Reading the interface between a nanobody and an endosialidase

The target was an endosialidase from Cellulosilyticum, possibly a single domain of it: MAVVNEIIRVEENGALSFGNYELQEKTKVVDFEVEGRFYKAKTFYEVTKLKRDGALVYESLPGTAVHQFKVTDNGVSFEVEGNGSSQITMELEPATDYKLIISDVTVGNIRSTVSGKLSFSVDCAKEAQTVEIKKVK

The starting binder was a nanobody (VHH) of 117 residues: QVQLQESGGGLVQAGGSLRLSCKASGIIVSLYAMTWYRQAPGKERELVALIDREGTIKTVDSVKGRFTISRDNVQNTVYLEMNNLKPEDTAVYYCNADRPLLPREYWGQGTQVTVSS

Here is the predicted structure of the unmutated complex.
């Protein structure tokens, strides 16, 4: 995996890739339109943040690069890399239980807030990680 | 169950005004990006106006200055105020609600707007 030099792109399968944690200065792309939705991406070594139509999609502290970000029927999946451990915040269904799976290991269940916010840590120090967040039945 | 119910369409003469309403149930409109789309016969559905999660408004150039989108969080309703209507505004108007990490967006059934010359 590599950083996303264009900051945000749409892959051929429709998934999003975004983020460049190697940048020393904050870099933004605004009004990135995909199928009538408007994305804003902000990224550098301290943060990677993506919004769609003003709603949080993804935020990491410190910065990360994200590949193949997909919304599924039951949640989200993506690949993430960075310089170490990153705290990730996303906004999913409100007040809903999710199973967190990192590199095929079930980490646990977490519950989103009343506004849908959900936070967890991913350790990317040795290699990129695959993240799956699945709605608990 | 989520429902978006449009109302306020009808027949109006060119230069006239209409206000469309989109009343939501099963969602809280302030947590969504809310969009009005329209589809004229034989044409693709097009974005007309959007009010995003942060209250930022985007409006397509052809209706800029004539149409205004707004959101009433108490009534859980989104409006489209349409002024100085033209025959080319004739279409079915649809309300849409979206959040980025949900598997689907929500659509209303549509309301017909017909502008006669």
């Amino acid at each position: 995996m590599a950083v996303v030099n264009e900051i945000i792109r749409v892959e051929e399968n429709g998934a999003l890739s975004f983020g460049n944690y190697e940048l020393q200065e904050k870099t933004k792309v605004v009004d990135f339109e995909v199928e009538g939705r408007f994305y804003k991406a902000k990224t550098f070594y301290e943060v990677t943040k993506l919004k769609r139509d003003g709603a949080l999609v993804y935020e990491s502290l410190p910065g990360t690069a994200v590949h193949q970000f997909k919304v599924t029927d039951n949640g989200v999946s993506f690949e993430v890399e960075g310089n170490g451990s990153s705290q990730i915040t996303m906004e999913l269904e409100p007040a809903t239980d999710y199973k967190l799976i990192i590199s095929d290991v079930t980490v646990g269940n977490i519950r989103s807030t009343v506004s849908g916010k959900l936070s967890f840590s991913v350790d990317c120090a040795k290699e990129a990680q695959t993240v799956e967040i699945k709605k608990v039945k | 169950q989520v429902q978006l119910q449009e109302s306020g369409g009808g027949l109006v003469q060119a230069g006239g005004s209409l206000r469309l309403s989109c009343k939501a149930s099963g969602i809280i409109v302030s947590l969504y990006a809310m969009t009005w789309y329209r589809q004229a016969p034989g044409k693709e559905r097009e974005l007309v106006a959007l009010i995003d999660r942060e209250g930022t408004i985007k409006t397509v150039d052809s209706v800029k200055g004539r149409f205004t989108i707004s959101r009433d969080n108490v009534q859980n309703t989104v409006y489209l105020e349409m002024n100085n209507l033209k025959p080319e505004d004739t279409a079915v108007y649809y309300c849409n609600a979206d959040r980025p990490l949900l598997p689907r967006e929500y659509w209303g059934q549509g309301t017909q707007v017909t502008v006669s010359s």

Residues are numbered sequentially along each chain, without an antibody numbering scheme. All structures and changes in binding described here came from a computational model, and none was observed experimentally.

The site spanned several target strands and loops. The nanobody's CDR2 lay near target D31, F38 and the stretch from K51 to A55. CDR3 reached target R37 and R52, a hydrophobic patch of V57, F69, V76, M90 and L92, and the neighboring acids E91 and E93. Each trial was built on and compared with the best design so far, called the current lead.

The first trial was K58R, in CDR2. The binder's lysine formed a salt bridge with target D31 and rested against F38. The calculation favored the mutation, and it was carried forward. Arginine kept the same partners, so the contacts alone did not explain the gain. Its flat guanidinium group may have suited a carboxylate and an aromatic ring better than lysine's amine did.

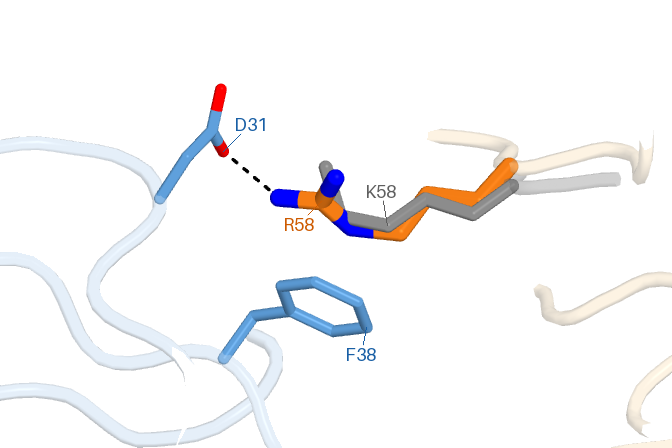
K58R beside target D31 and F38, with the old side chain gray, the new one orange and target residues blue. Throughout, dashed lines are the polar contacts of just the one model drawn; a bond that most other predictions lack is treated as absent in the text.

The second trial combined D52N in CDR2 with P100G and L101I in CDR3. Binder D52 had touched target D53 and G54, P100 had lain against R52, A55 and V57, and L101 had filled the hydrophobic patch. This design ranked lower. Asparagine lost G54, glycine traded proline's packing for a backbone hydrogen bond to target R52, and isoleucine reached V71 but left V76, M90 and E91. A looser, less well fitted CDR3 was a plausible cause, though no single mutation could be blamed.

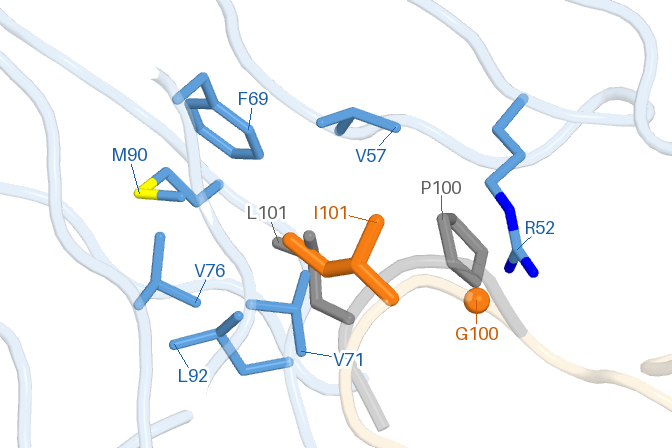
L101I and P100G with target R52, V57, F69, V76 and M90.

The third trial made P100V alone, replacing the ring that met target R52, A55 and V57. It was predicted to impair binding severely. Valine still touched R52 and V57 but lost A55, and binder R99 lost its backbone hydrogen bond to target R52. Since valine is similar in size and also nonpolar, proline probably mattered for its shape and its restraint of the loop.

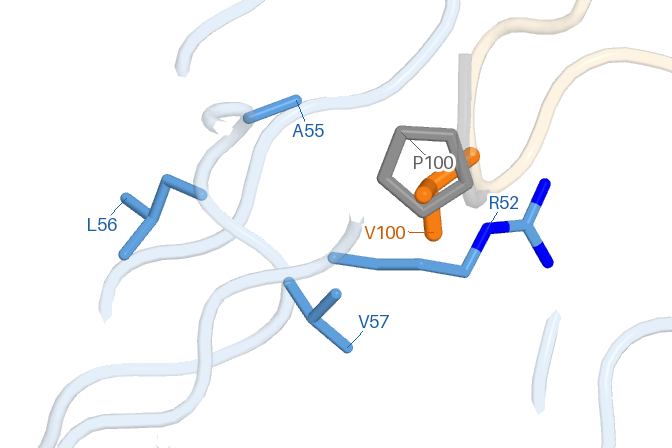
P100V with target R52, A55, L56 and V57.

The fourth trial brought together L50F, D52S and R99K. Binder L50, in CDR2, only grazed target R37 and D53, while D52 contacted D53 and G54. R99, in CDR3, formed a salt bridge with target E91 and hydrogen bonds to R52 and the backbone of L92 and S115. The combination was disfavored by the calculation. Phenylalanine and serine both touched target D53, and lysine kept the salt bridge but none of those hydrogen bonds. Charge alone may have been insufficient at 99, although the other mutations clouded that reading.

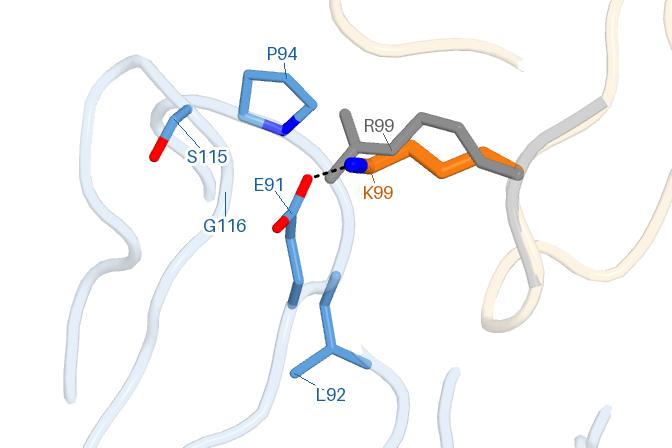
R99K with target E91, L92, P94 and S115.

The fifth trial was D98A, in CDR3. The aspartate formed salt bridges with target R37 and R52 but also sat near the like-charged D53. The ranking was essentially unchanged, and the current lead stayed. Alanine hardly reached either arginine, while binder T35 gained a hydrogen bond to target R37. That bond and relief from repulsion may have offset the lost salt bridges.

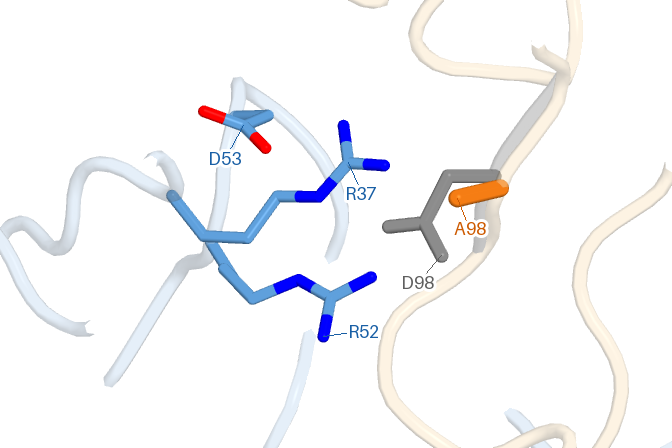
D98A with target R37, R52 and D53.

The sixth trial altered CDR3 with N96Y, L101R and L102M. Binder N96 had hydrogen-bonded to target R37, L101 had occupied the hydrophobic patch, and L102 had leaned on E93. The design ranked far lower. Tyrosine merely rested against R37, arginine retained only V76 and L92, and methionine found no lasting partner. Placing a charge on a nonpolar surface was probably costly, but its share could not be separated from the rest.

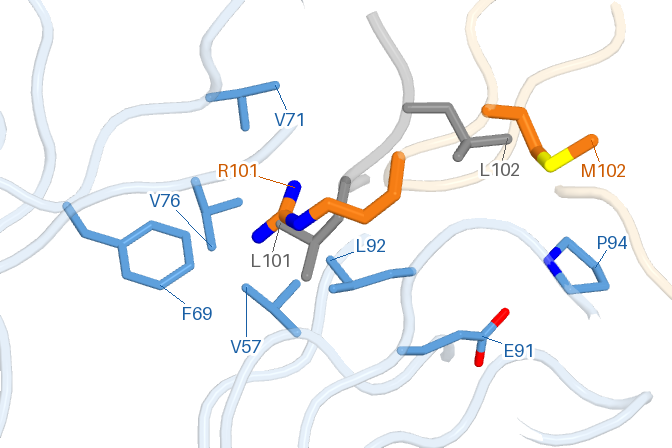
L101R and L102M with target V57, F69, V76, L92 and P94.

The seventh trial comprised D52E, L101F and E105K. Binder D52 lay against target D53 and G54, L101 sat in the patch, and E105, in CDR3, paired with target R37. The calculation strongly disfavored this set. Phenylalanine kept leucine's partners and added V71, but E52 put negative charge near target D53, and K105 put positive charge near R37. Binder R99 also lost its salt bridge to E91. Mismatched charges offered a likely explanation, leaving phenylalanine's own effect unknown.

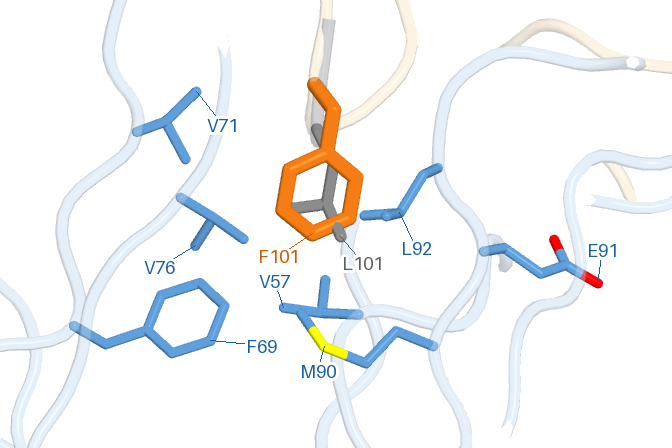
L101F with target V57, F69, V71, V76, M90 and L92.

The eighth trial was L102I, at the binder residue resting on target E93. Predicted binding stayed about level, and the mutation was not retained. Isoleucine met the same glutamate, suggesting that either isomer could supply this modest contact.

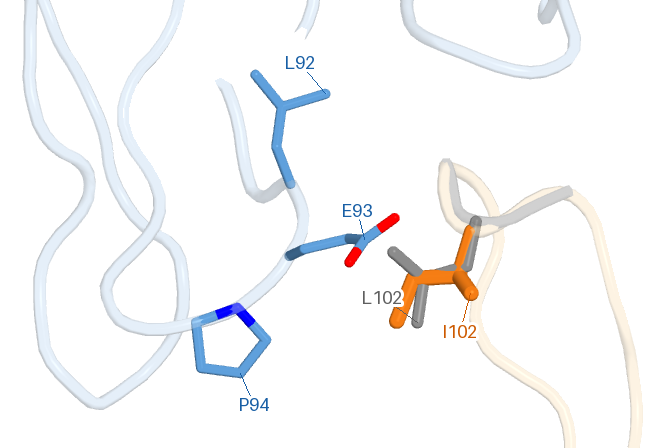
L102I with target L92, E93 and P94.

The ninth trial joined I28L, in CDR1, to D98A and L102I. Binder I28 had no persistent target contact, D98 paired with target R37 and R52, and L102 touched E93. Together they were predicted to improve binding, and all three entered the current lead. L28 stayed clear of the target, A98 only brushed the arginines, and I102 kept E93, while binder P103 newly met target V71. A small shift in the loops may have helped. D98A and L102I had each been neutral alone, but I28L was never isolated, so the gain belonged to the combination.

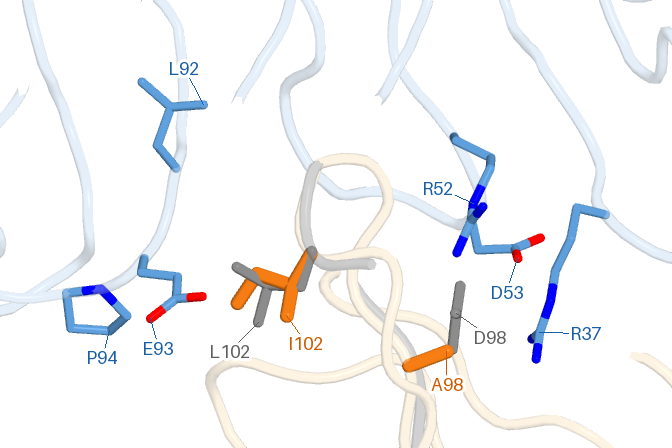
D98A and L102I with target R37, R52, D53 and E93.

The tenth trial made I102Y, again at the contact with target E93. This variant ranked below the current lead. Tyrosine still touched E93, but binder P103 came away from target V71. The larger ring may have displaced the neighboring part of CDR3.

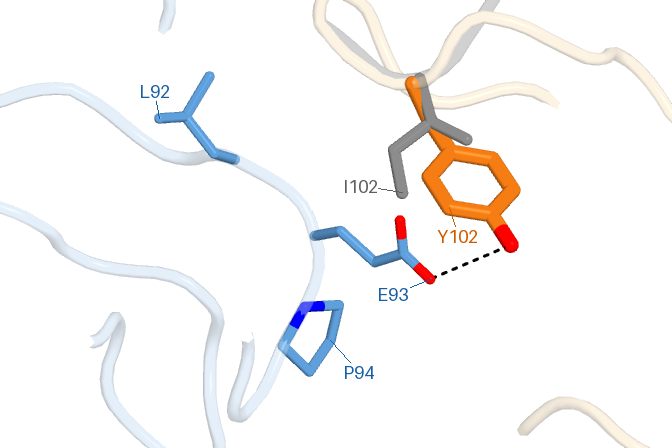
I102Y with target L92, E93 and P94.

The eleventh trial combined D52Q, R53Y and L101H. Binder D52 touched target D53 and G54, and L101 lay in the patch. Binder R53, in CDR2, made a backbone hydrogen bond with target D53, contacted G54 and A55, and formed a salt bridge with E91. A large loss of binding was predicted. Each new residue made a hydrogen bond: glutamine to the backbone of D53, tyrosine to E91, and histidine to the backbone of V57. However, E91 lost its salt bridges to binder positions 53 and 99, and binder E54 lost its pairing with target K51. The new bonds apparently could not compensate.

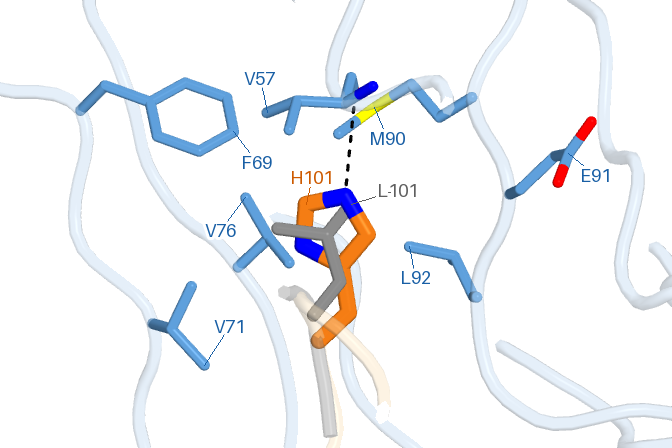
L101H with target V57, F69, V76, M90 and L92.

The twelfth trial was R99E. In the current lead, this arginine paired with target E91, hydrogen-bonded to the backbone of L92 and S115, and touched P94. The reversal of charge was heavily disfavored by the calculation. Glutamate made only a backbone hydrogen bond to target R52, and binder P100 and L101 lost some packing. An acid was presumably a poor partner for E91 and the backbone carbonyls nearby.

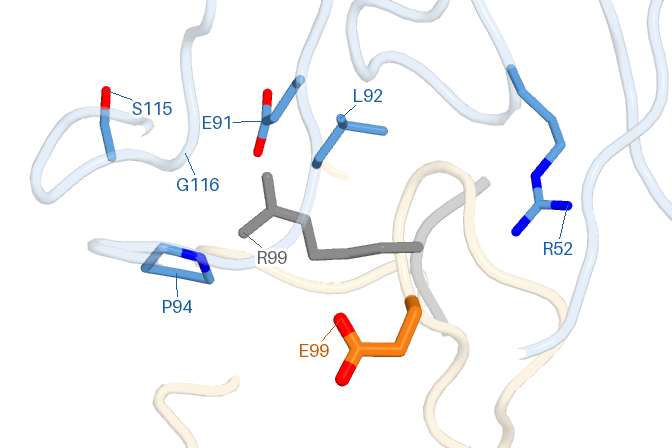
R99E with target R52, E91, L92, P94 and S115.

The thirteenth trial, R99N, replaced the same arginine and its links to target E91, L92, P94 and S115 with a neutral amide. It ranked much lower. Asparagine likewise made only the backbone bond to target R52. Because a neutral residue also fared badly, the missing arginine interactions seemed a better explanation than repulsion alone.

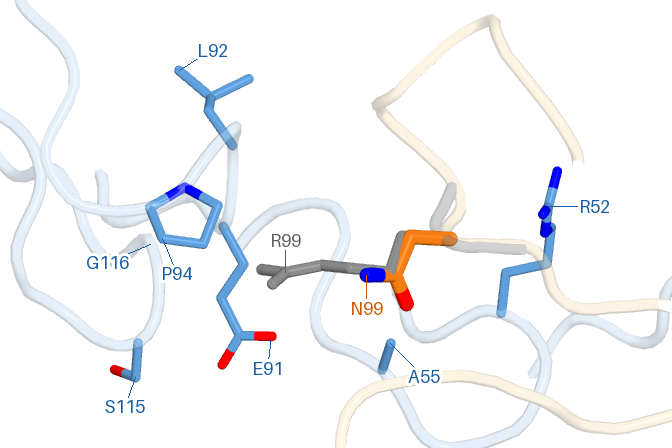
R99N with target R52, E91, L92, P94 and S115.

The fourteenth trial was L50R, where the binder's leucine scarcely reached target R37 and D53. The mutation was predicted to improve binding and joined the current lead. Arginine formed a salt bridge with D53, hydrogen-bonded to the backbone of G36, and lay against R37. These interactions evidently outweighed the like charge of R37 and the loss of binder A33's contact with D53.

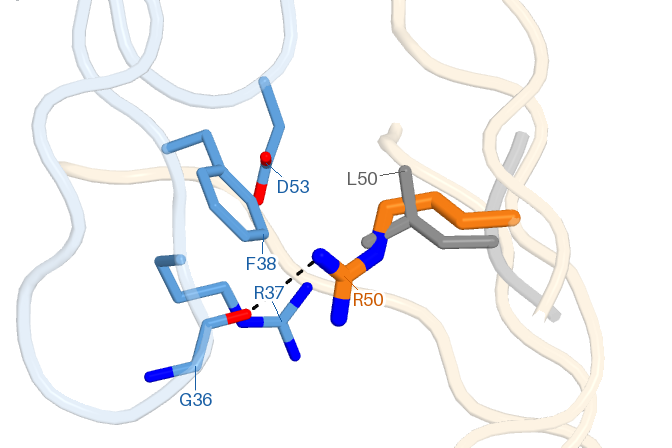
L50R with target G36, R37, F38 and D53.

The fifteenth trial made R50N, exchanging the arginine that linked target G36, R37 and D53. The design fell far down the ranking. Asparagine only skimmed R37. Although polar, it probably lacked the reach and charge needed to engage G36 and D53.

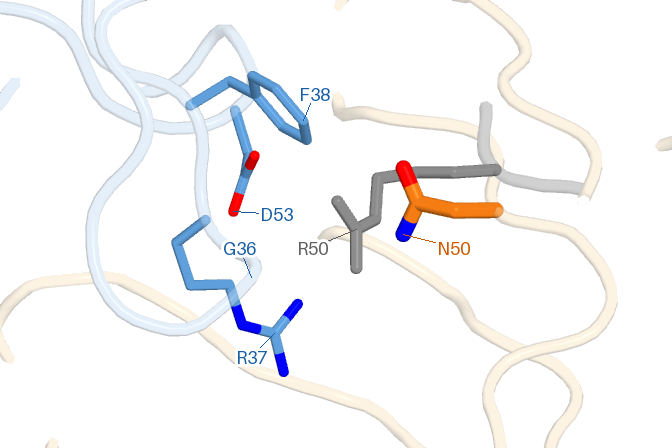
R50N with target G36, R37, F38 and D53.

The sixteenth trial restored starting residues through R50L, R58K and I102L. Binder R50 had engaged target G36, R37 and D53, R58 had met D31 and F38, and I102 had touched E93. The calculation disfavored this by a wide margin. K58 and L102 kept the same partners, whereas L50 lost the salt bridge and hydrogen bond. The result agreed with the earlier single mutations, which had favored arginine at both 50 and 58.

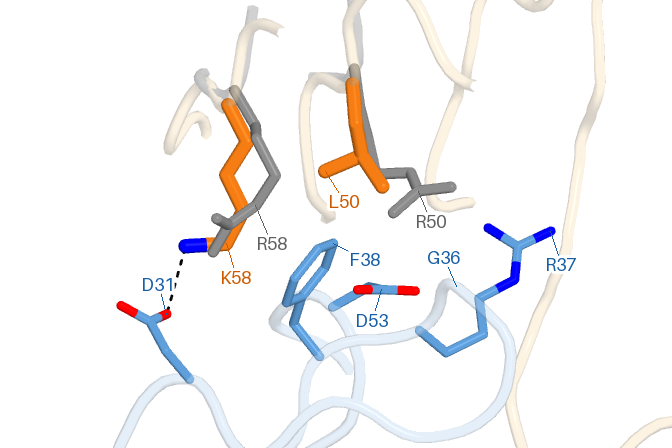
R50L and R58K with target D31, G36, R37, F38 and D53.

The seventeenth trial combined R50F, D52Y and P100L. Binder R50 reached target G36, R37 and D53, D52 touched D53, and P100 fitted against R52, A55 and V57. Predicted binding was greatly impaired. The model could not place this binder reliably, so no new contacts could be read. Losing both the arginine and the proline was a reasonable suspect, given their single substitutions.

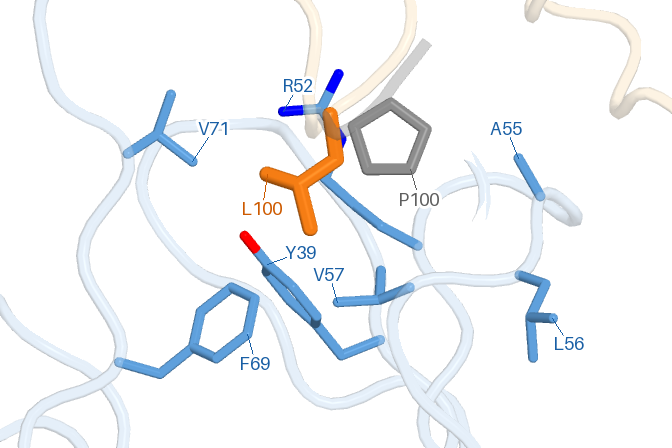
P100L with target R52, A55, L56 and V57.

The eighteenth trial was R50A, trimming the side chain that engaged target G36, R37 and D53 to a methyl group. It ranked lower. Alanine held no lasting target contact, although binder A33 regained D53. The loss again pointed to arginine's polar interactions, but the contacts did not establish why alanine cost less than asparagine.

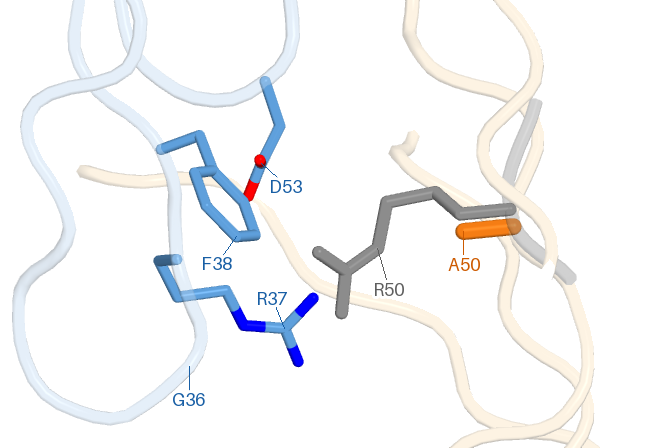
R50A with target G36, R37, F38 and D53.

The best design overall came from the fourteenth trial and carried I28L, L50R, K58R, D98A and L102I. It ranked far above the start, with a confidently predicted interface.

Its sequence was: QVQLQESGGGLVQAGGSLRLSCKASGILVSLYAMTWYRQAPGKERELVARIDREGTIRTVDSVKGRFTISRDNVQNTVYLEMNNLKPEDTAVYYCNAARPLIPREYWGQGTQVTVSS

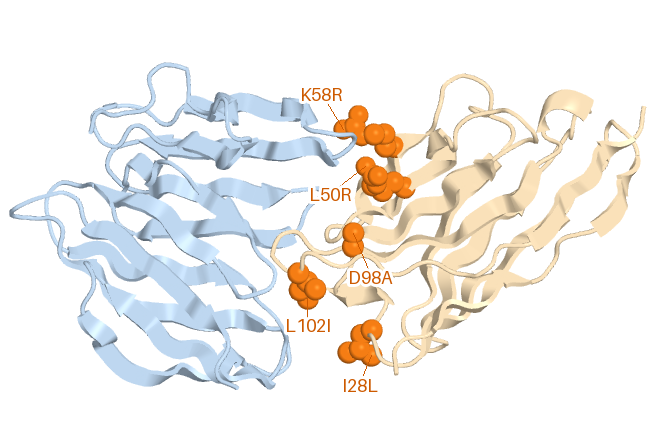
The final complex, with the target pale blue, the binder pale orange and side chains that differ from the start shown as orange spheres.

For this target, the predictions favored long, positively charged side chains facing the acids: arginine at binder position 50 for D53 and the G36 backbone, at 58 for D31 and F38, and at 99 for E91 and the adjacent backbone. They favored proline at 100 and, at 102, leucine or isoleucine, with tyrosine ranking below isoleucine. Position 98 tolerated losing its charge. The best design also kept binder L101 in the hydrophobic patch, R53 against target E91 and E105 against target R37, though these were changed only in combinations. The calculations argued against short or acidic residues at 50 or 99, as tested, and against replacing P100. More tentatively, they disfavored polar or charged residues in the hydrophobic patch and like charges that brought no compensating interaction.